Engineer: A loop glutamate of the 10 kDa chaperonin from Mycoplasmatota sits among basic and polar side chains of our antibody Fv.

The chaperonin target is: MLKALNDRILIRKTELEKPNEKEIYMPVLKENYYEVVEASCGQGLVEVGDIVVVKKEQLYQIYHEGKEYYVVKKDDILAKLVK

The starting Fv is: VH: EVQLQESGPSLVKPSQTLSLTCSVTGDSIFLNAISWIRKFPGNKLEYMGYILPTGDISYHPSLKSRISITRDTSKNQHYLQLSSVTTEDTATYYCANVQGYYWGEGTLVTVSA VL: DIVLTQSPATLSVTPGDSVSLSCRASQSVSTNLHWYQQKSHESPRLLIKYASQLLSGIPSRFSGSGSGTDFTLSINSVETEDFGMYFCQQSYTNPRTFGGGTKLEIK

Co-folded model of the target and the binder:
Amino acid sequence: MLKALNDRILIRKTELEKPNEKEIYMPVLKENYYEVVEASCGQGLVEVGDIVVVKKEQLYQIYHEGKEYYVVKKDDILAKLVK
Amino acid sequence: EVQLQESGPSLVKPSQTLSLTCSVTGDSIFLNAISWIRKFPGNKLEYMGYILPTGDISYHPSLKSRISITRDTSKNQHYLQLSSVTTEDTATYYCANVQGYYWGEGTLVTVSA
Amino acid sequence: DIVLTQSPATLSVTPGDSVSLSCRASQSVSTNLHWYQQKSHESPRLLIKYASQLLSGIPSRFSGSGSGTDFTLSINSVETEDFGMYFCQQSYTNPRTFGGGTKLEIK
């Protein structure tokens, strides 16, 4: 499992809706929304599972085990969704 | 409308495997990550673990050798398996989204000979 | 594991009283401490996220404060629907843990 360092948070693109079909296709994404998947450096700000808005230009893209991740500094997290 | 609903047997014999299903209904961005929580007699809550949309899983260390959390995204269902149960596993089992905004109704599972 | 110790275990009050419920963590959880209410035969209901952030739809008589190891849930002028169990829960580190609960009951 990847762990982010140096005040970074590991995130992935969100899916707006879960696919209900068996066919593989691109999920519907909100362009600005990412889901927190590892947050040991973001304590007090975010937790795993939070949906955040980030500065896209500050993202570093990583592929790990065939999955696409992004690394972002916690200061570049602009907002999070709350219920 | 968001709804989470647990289902499975209410009685399990010691040494068997407890198997529960969480059925998820509704459209919400918060439903991508699901957790399992149980409440023991005496009102003690235990956070058993969760699964993220990435497939990454976290388990309570005391359960790690016996627990499995899986999902079927095509059915909007999540599964809990707990093997080698004892009477100490008697509890009400809940599924919830990881942030705790949405909870199922809970299902009581009794482990008894 | 981070142990959350809630006190008192039981709090008997008359409607209209104001109360404070304590949650103490065995080590710092920053502000990753959340409060739930659970009434008899119901599922837990999230009241407060991140120590002090009141969820939409939760009455303003509920409030939370604290950071680090010491946290307080306050209810200003308890109403009859407020009786039940209250739990704190931390999401600072895995495993996530709950406190032992405080029972709020009618005197």

How do they meet?

Analyst: All structures and binding outcomes here are computed, not measured. HC and LC mark the binder's heavy and light chains, each numbered sequentially. That glutamate, target E47, forms salt bridges with LC K49 and LC R96. The heavy chain covers a hydrophobic patch around target V37 and V48 and reaches the target's C-terminus. The reference is our best design so far, initially this Fv.

Engineer: What verdict would you give HC I29T?

Analyst: Neutral; predicted binding is flat, and the reference stays. In CDR-H1, isoleucine rests against target T14, I51 and L81, whereas threonine meets L16. HC D56 gains a salt bridge to target K67, which may offset the lost hydrophobic contact.

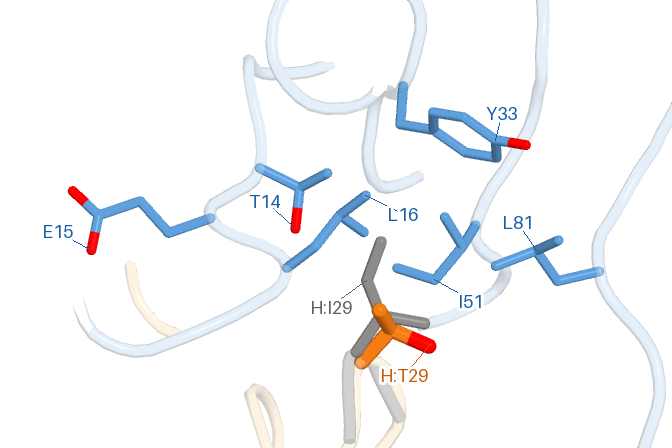
HC I29T, with the old side chain gray, the new one orange, and target residues including T14, L16, I51 and L81 blue. Here and below, any dashes link polar atoms that lie close in one sampled model; the discussion ignores those that don't recur across predictions.

Engineer: How would HC Y102N change engagement with the target?

Analyst: It is predicted to weaken engagement. This CDR-H3 tyrosine lies against target K83, and the variant cannot be placed reliably. Asparagine probably cannot replace a broad ring along the lysine's hydrocarbon stem.

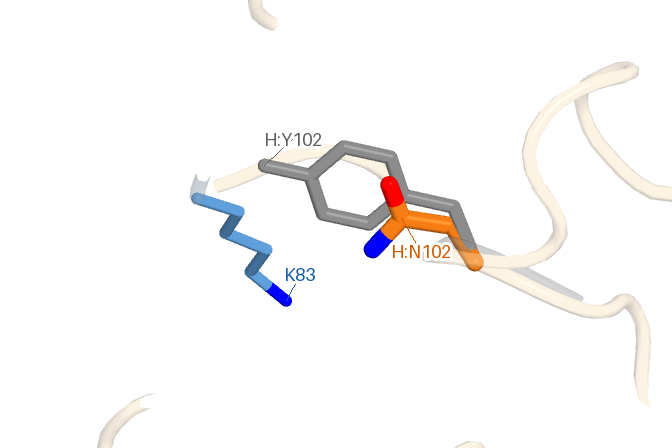
HC Y102N laid onto the earlier design's pose, beside target K83.

Engineer: Which binds more strongly, HC Y50N or the reference?

Analyst: The reference, by prediction. The CDR-H2 tyrosine contacts target V48, and with asparagine the binding arrangement becomes uncertain. A polar amide may be a poor neighbour for that valine.

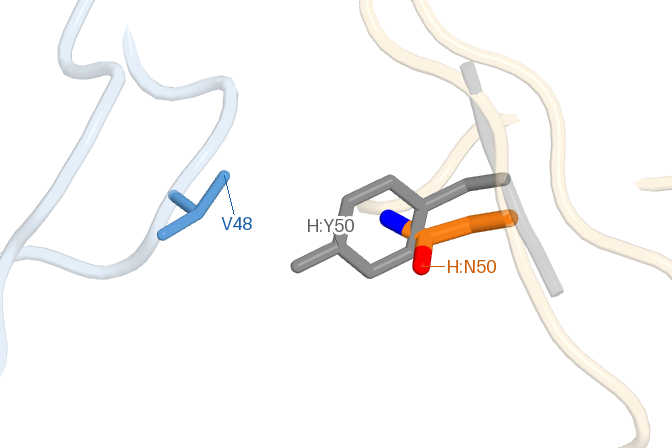
HC Y50N beside target V48.

Engineer: What is your verdict on HC T54D?

Analyst: Unfavourable; computed binding goes down. The CDR-H2 threonine nestles against target R12, V37 and Y69, with a backbone hydrogen bond to K67. No dependable pose emerges for aspartate, perhaps because a partly buried charge is costly even near basic residues.

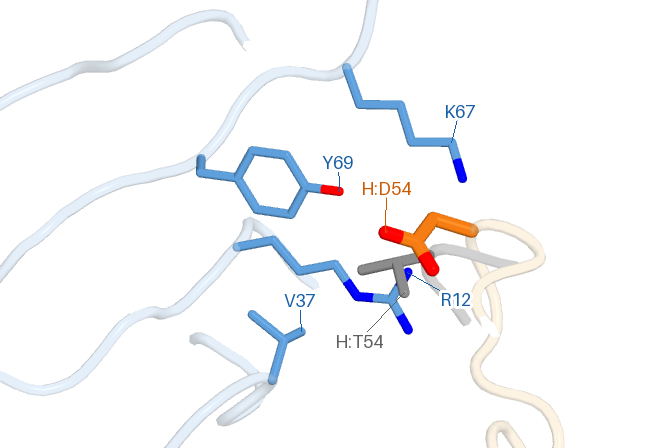
HC T54D with target R12, V37, K67 and Y69.

Engineer: What does LC Y50D do to engagement?

Analyst: It greatly weakens predicted engagement. The CDR-L2 tyrosine lies over target V46 and E47, hydrogen bonding to the E47 backbone and to target D50. The variant's placement is unresolved, but removing the ring and bringing a carboxylate toward those acids plausibly both hurt.

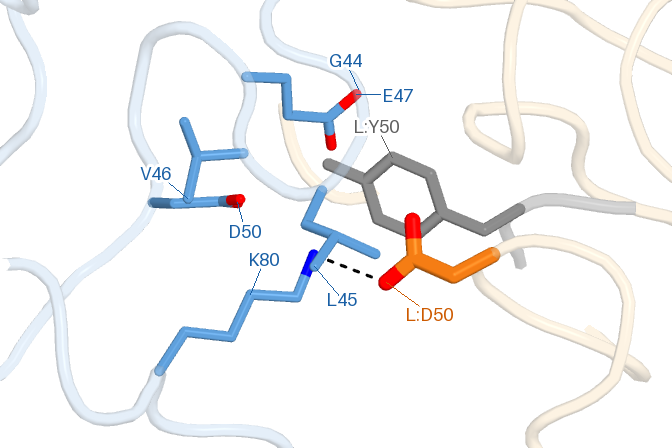
LC Y50D with target residues including V46, E47 and D50.

Engineer: How does HC P53Y rank against the reference?

Analyst: The variant is predicted to bind more strongly and becomes the reference. Proline in CDR-H2 leans on target E35; tyrosine reaches T14 and makes a backbone hydrogen bond to E35. HC L52 also gains contact with target E35, and HC T54 gains backbone hydrogen bonds to R12 and E35.

Replacing proline frees a backbone NH and relaxes the loop's geometry, which may let it settle against the target's strands. That apparently outweighs HC I29 and F30 leaving target I51, and HC I29 leaving target T14.

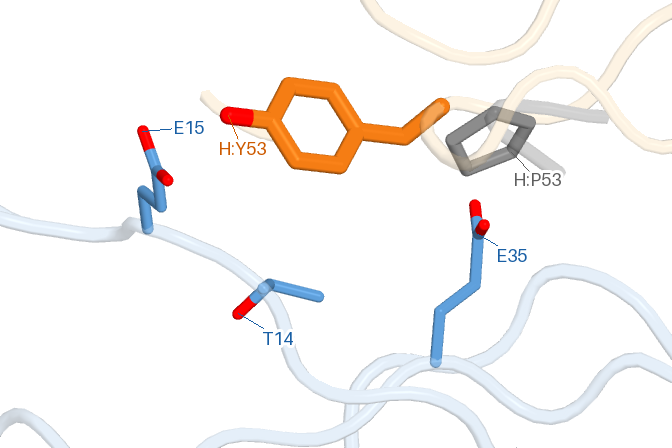
HC P53Y with target T14, E15 and E35.

Engineer: How would you judge LC N32A?

Analyst: Neutral; expected binding is about level, so asparagine stays. In the current reference, this CDR-L1 residue hydrogen bonds to the backbone of target V46, while alanine makes no lasting contact. LC Y50 takes up a bond to that backbone, possibly compensating, though it gives up bonds to target D50 and K80.

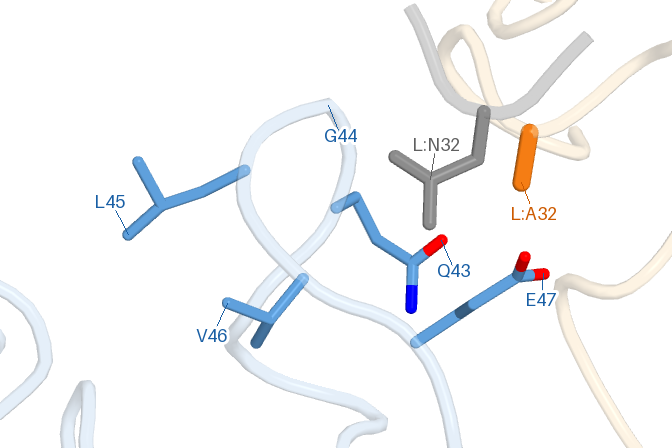
LC N32A beside the target loop from Q43 to E47.

Engineer: How would LC R96E affect engagement?

Analyst: Modelled engagement weakens sharply. The CDR-L3 arginine forms a salt bridge with target E47 and a hydrogen bond to the V48 backbone. The glutamate variant has no trustworthy pose, and the charge reversal likely turns attraction into repulsion.

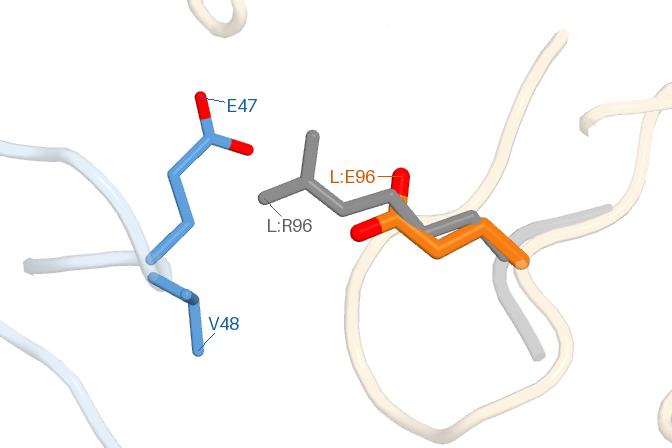
LC R96E laid onto the earlier design's pose, with target E47 and V48.

Engineer: With HC Y53 present, which is stronger, HC T54D or the reference?

Analyst: The reference is again predicted to be stronger. Threonine now touches target R12 and E35, with backbone hydrogen bonds to both and a further bond to E35. Aspartate makes a salt bridge with R12 but sits close to the negative E35, and HC D56 loses contact with target V37. Repulsion and lost hydrogen bonds seem to cost more than the bridge returns.

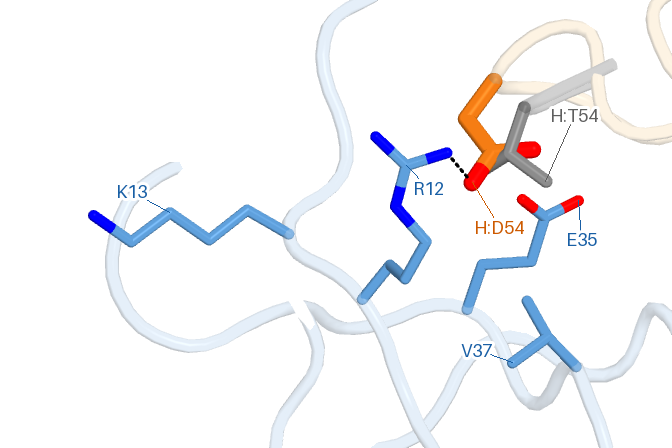
HC T54D with target R12, K13, E35 and V37.

Engineer: What verdict does HC V98F get?

Analyst: Strongly unfavourable; predicted binding falls a long way. The CDR-H3 valine only grazes target E47, V48 and G49, and the variant has no well-defined placement. Light contact need not mean spare room, and the ring may crowd this loop.

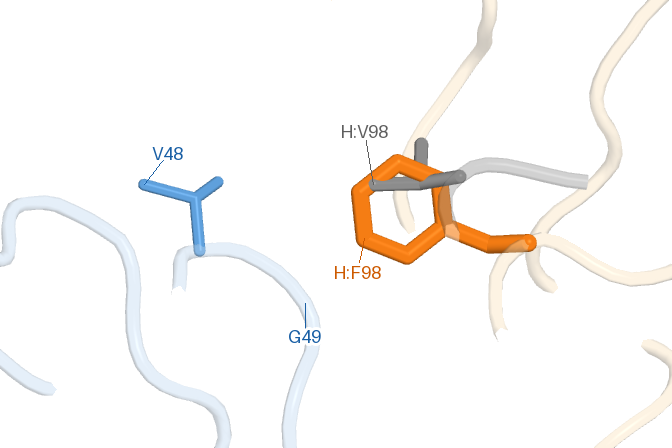
HC V98F with target V48 and G49.

Engineer: Does HC G55Y alter engagement?

Analyst: Computed engagement is essentially unchanged, and glycine stays. This CDR-H2 position just brushes target K67, and tyrosine finds no consistent partner, so its extra surface probably goes unused.

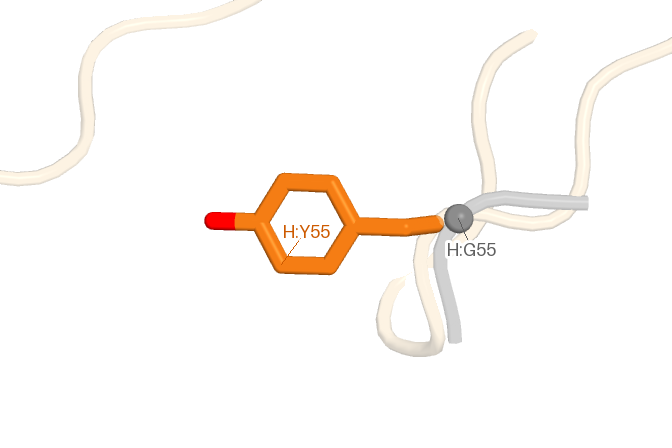
HC G55Y, with no target residue near enough to draw.

Engineer: Which ranks higher, HC T54N or the reference?

Analyst: Neither; their predicted binding looks equivalent, so threonine stays. Asparagine keeps the hydrogen bonds to target E35 but loses R12, and HC D56 comes off target V37. Since asparagine resembles aspartate in size, its tolerance points to charge as aspartate's problem.

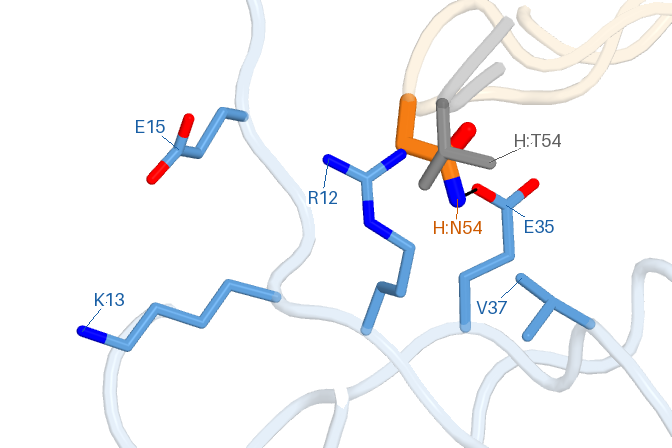
HC T54N with target residues including R12, E35 and V37.

Engineer: What is the verdict for LC T31D?

Analyst: Neutral; modelled binding is flat, and the reference holds. The CDR-L1 threonine skims target G44, and aspartate only skims G44 and L45. LC Y50 trades contact with target G44 for a hydrogen bond to the L45 backbone, apparently an even exchange.

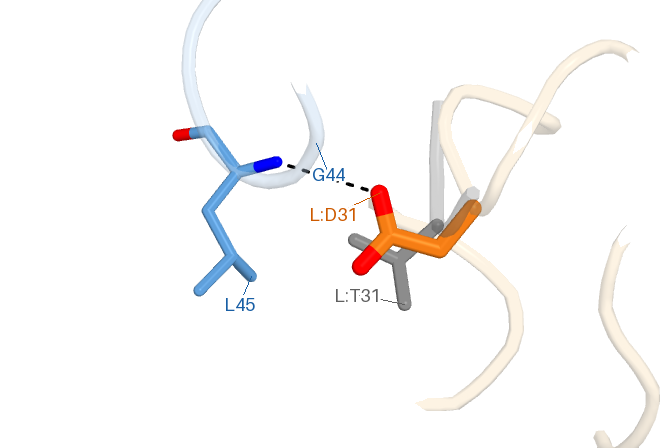
LC T31D with target G44 and L45.

Engineer: How would HC T54V change engagement?

Analyst: It strengthens predicted engagement and joins HC P53Y in the reference. Valine keeps the backbone hydrogen bonds and close contact with target R12 and E35, and also reaches T14. Threonine's additional bond to E35 disappears. Valine has the same branched shape with a methyl replacing the hydroxyl, so nonpolar fit seems worth more here than that bond.

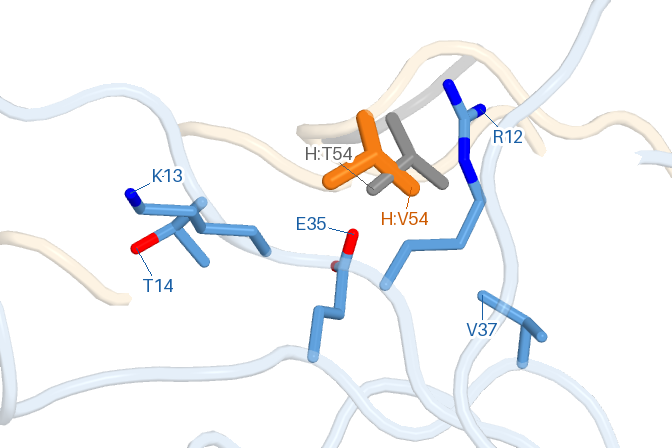
HC T54V with target residues including R12, T14 and E35.

Engineer: How does LC T31R compare with the reference?

Analyst: They look equivalent in predicted binding, so threonine remains. It now hydrogen bonds to the backbone of target G44, which arginine merely brushes, while HC Y53 gains contact with target L16. With either charge tolerated, LC position 31 appears peripheral.

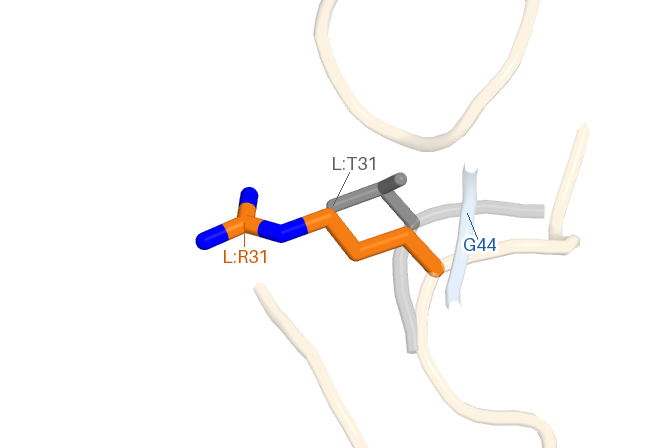
LC T31R beside target G44.

Engineer: What verdict would you give HC L52T?

Analyst: Very unfavourable; computed binding drops steeply. The CDR-H2 leucine spans target E35, V37 and V48. Threonine touches and hydrogen bonds to E35 but reaches neither valine, suggesting that a polar bond cannot make up for uncovering this hydrophobic patch.

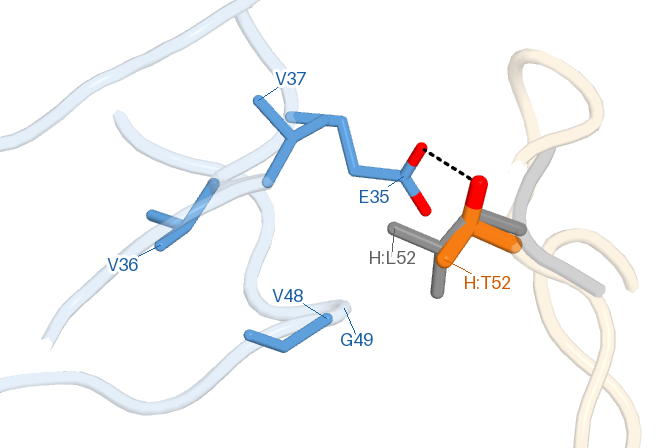
HC L52T with target residues including E35, V37 and V48.

Engineer: What happens to engagement with HC Y50S?

Analyst: It is predicted to stay about the same, and tyrosine is retained. Serine gives up the contact with target V48 and finds no stable replacement, while HC D56 loses target V37. Losing the ring therefore cannot by itself explain the earlier asparagine result. The replacement's identity or the altered CDR-H2 may matter; the contacts do not settle which.

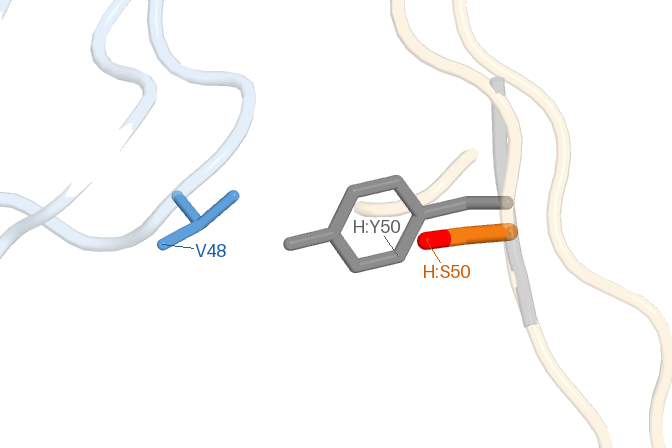
HC Y50S beside target V48.

Engineer: With HC P53Y+T54V in place, which binds more strongly, LC N32A or the reference?

Analyst: The variant appears stronger in the predictions and becomes the reference. Alanine again drops the hydrogen bond to the target V46 backbone and holds no contact itself, but now the pose shifts. HC Y53 meets target L16, HC V98 meets V48, and HC Q99 meets E47. Meanwhile HC F30 leaves target L81, HC D56 leaves V37, and LC S30 leaves Q43.

The smaller side chain may let the Fv reseat. Only HC T54V separates this design from the earlier neutral one, so the benefit seems to depend on that background.

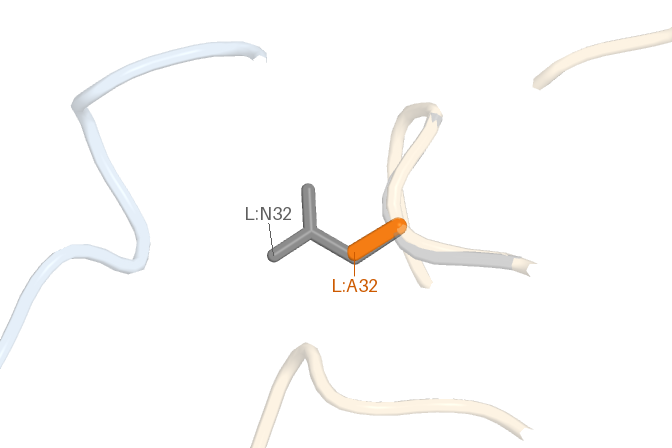
LC N32A, with the old binder laid onto the new pose and no target residue near enough to draw.

Engineer: Which design is best overall?

Analyst: The one combining HC P53Y+T54V with LC N32A. It is predicted to bind far better than the start, and its modelled interface is confident.

Its sequence is: VH: EVQLQESGPSLVKPSQTLSLTCSVTGDSIFLNAISWIRKFPGNKLEYMGYILYVGDISYHPSLKSRISITRDTSKNQHYLQLSSVTTEDTATYYCANVQGYYWGEGTLVTVSA VL: DIVLTQSPATLSVTPGDSVSLSCRASQSVSTALHWYQQKSHESPRLLIKYASQLLSGIPSRFSGSGSGTDFTLSINSVETEDFGMYFCQQSYTNPRTFGGGTKLEIK

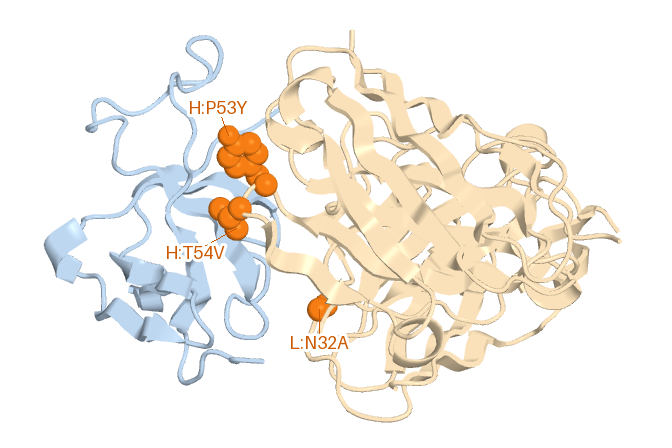
The whole final complex, with the target pale blue, the binder pale orange, and the side chains of HC P53Y+T54V and LC N32A as orange spheres.

Engineer: What does this target want from a binder?

Analyst: The predictions favour a CDR-H2 fitted closely to the target's strands. That means leucine at HC 52 over target V37 and V48, tyrosine at HC 53 against T14 and L16, and a small, uncharged, preferably nonpolar residue at HC 54. Backbone hydrogen bonds to target R12 and E35 support this loop, as do salt bridges from HC D56 to target R12 and K67. HC I29, F30 and Y101 cover the target's C-terminus.

Around target E47, they favour a positive charge at LC 49, an aromatic ring at LC 50, a compact side chain at HC 98 and, alongside HC V54, alanine at LC 32. LC R96 and HC Y102 are worth keeping because the replacements tried lower predicted binding, although neither is among the final contacts.

They argue against acids at LC 50, LC 96 or HC 54, a bulky ring at HC 98, a short polar residue at HC 52 and, at least in the starting background, asparagine at HC 50 or HC 102.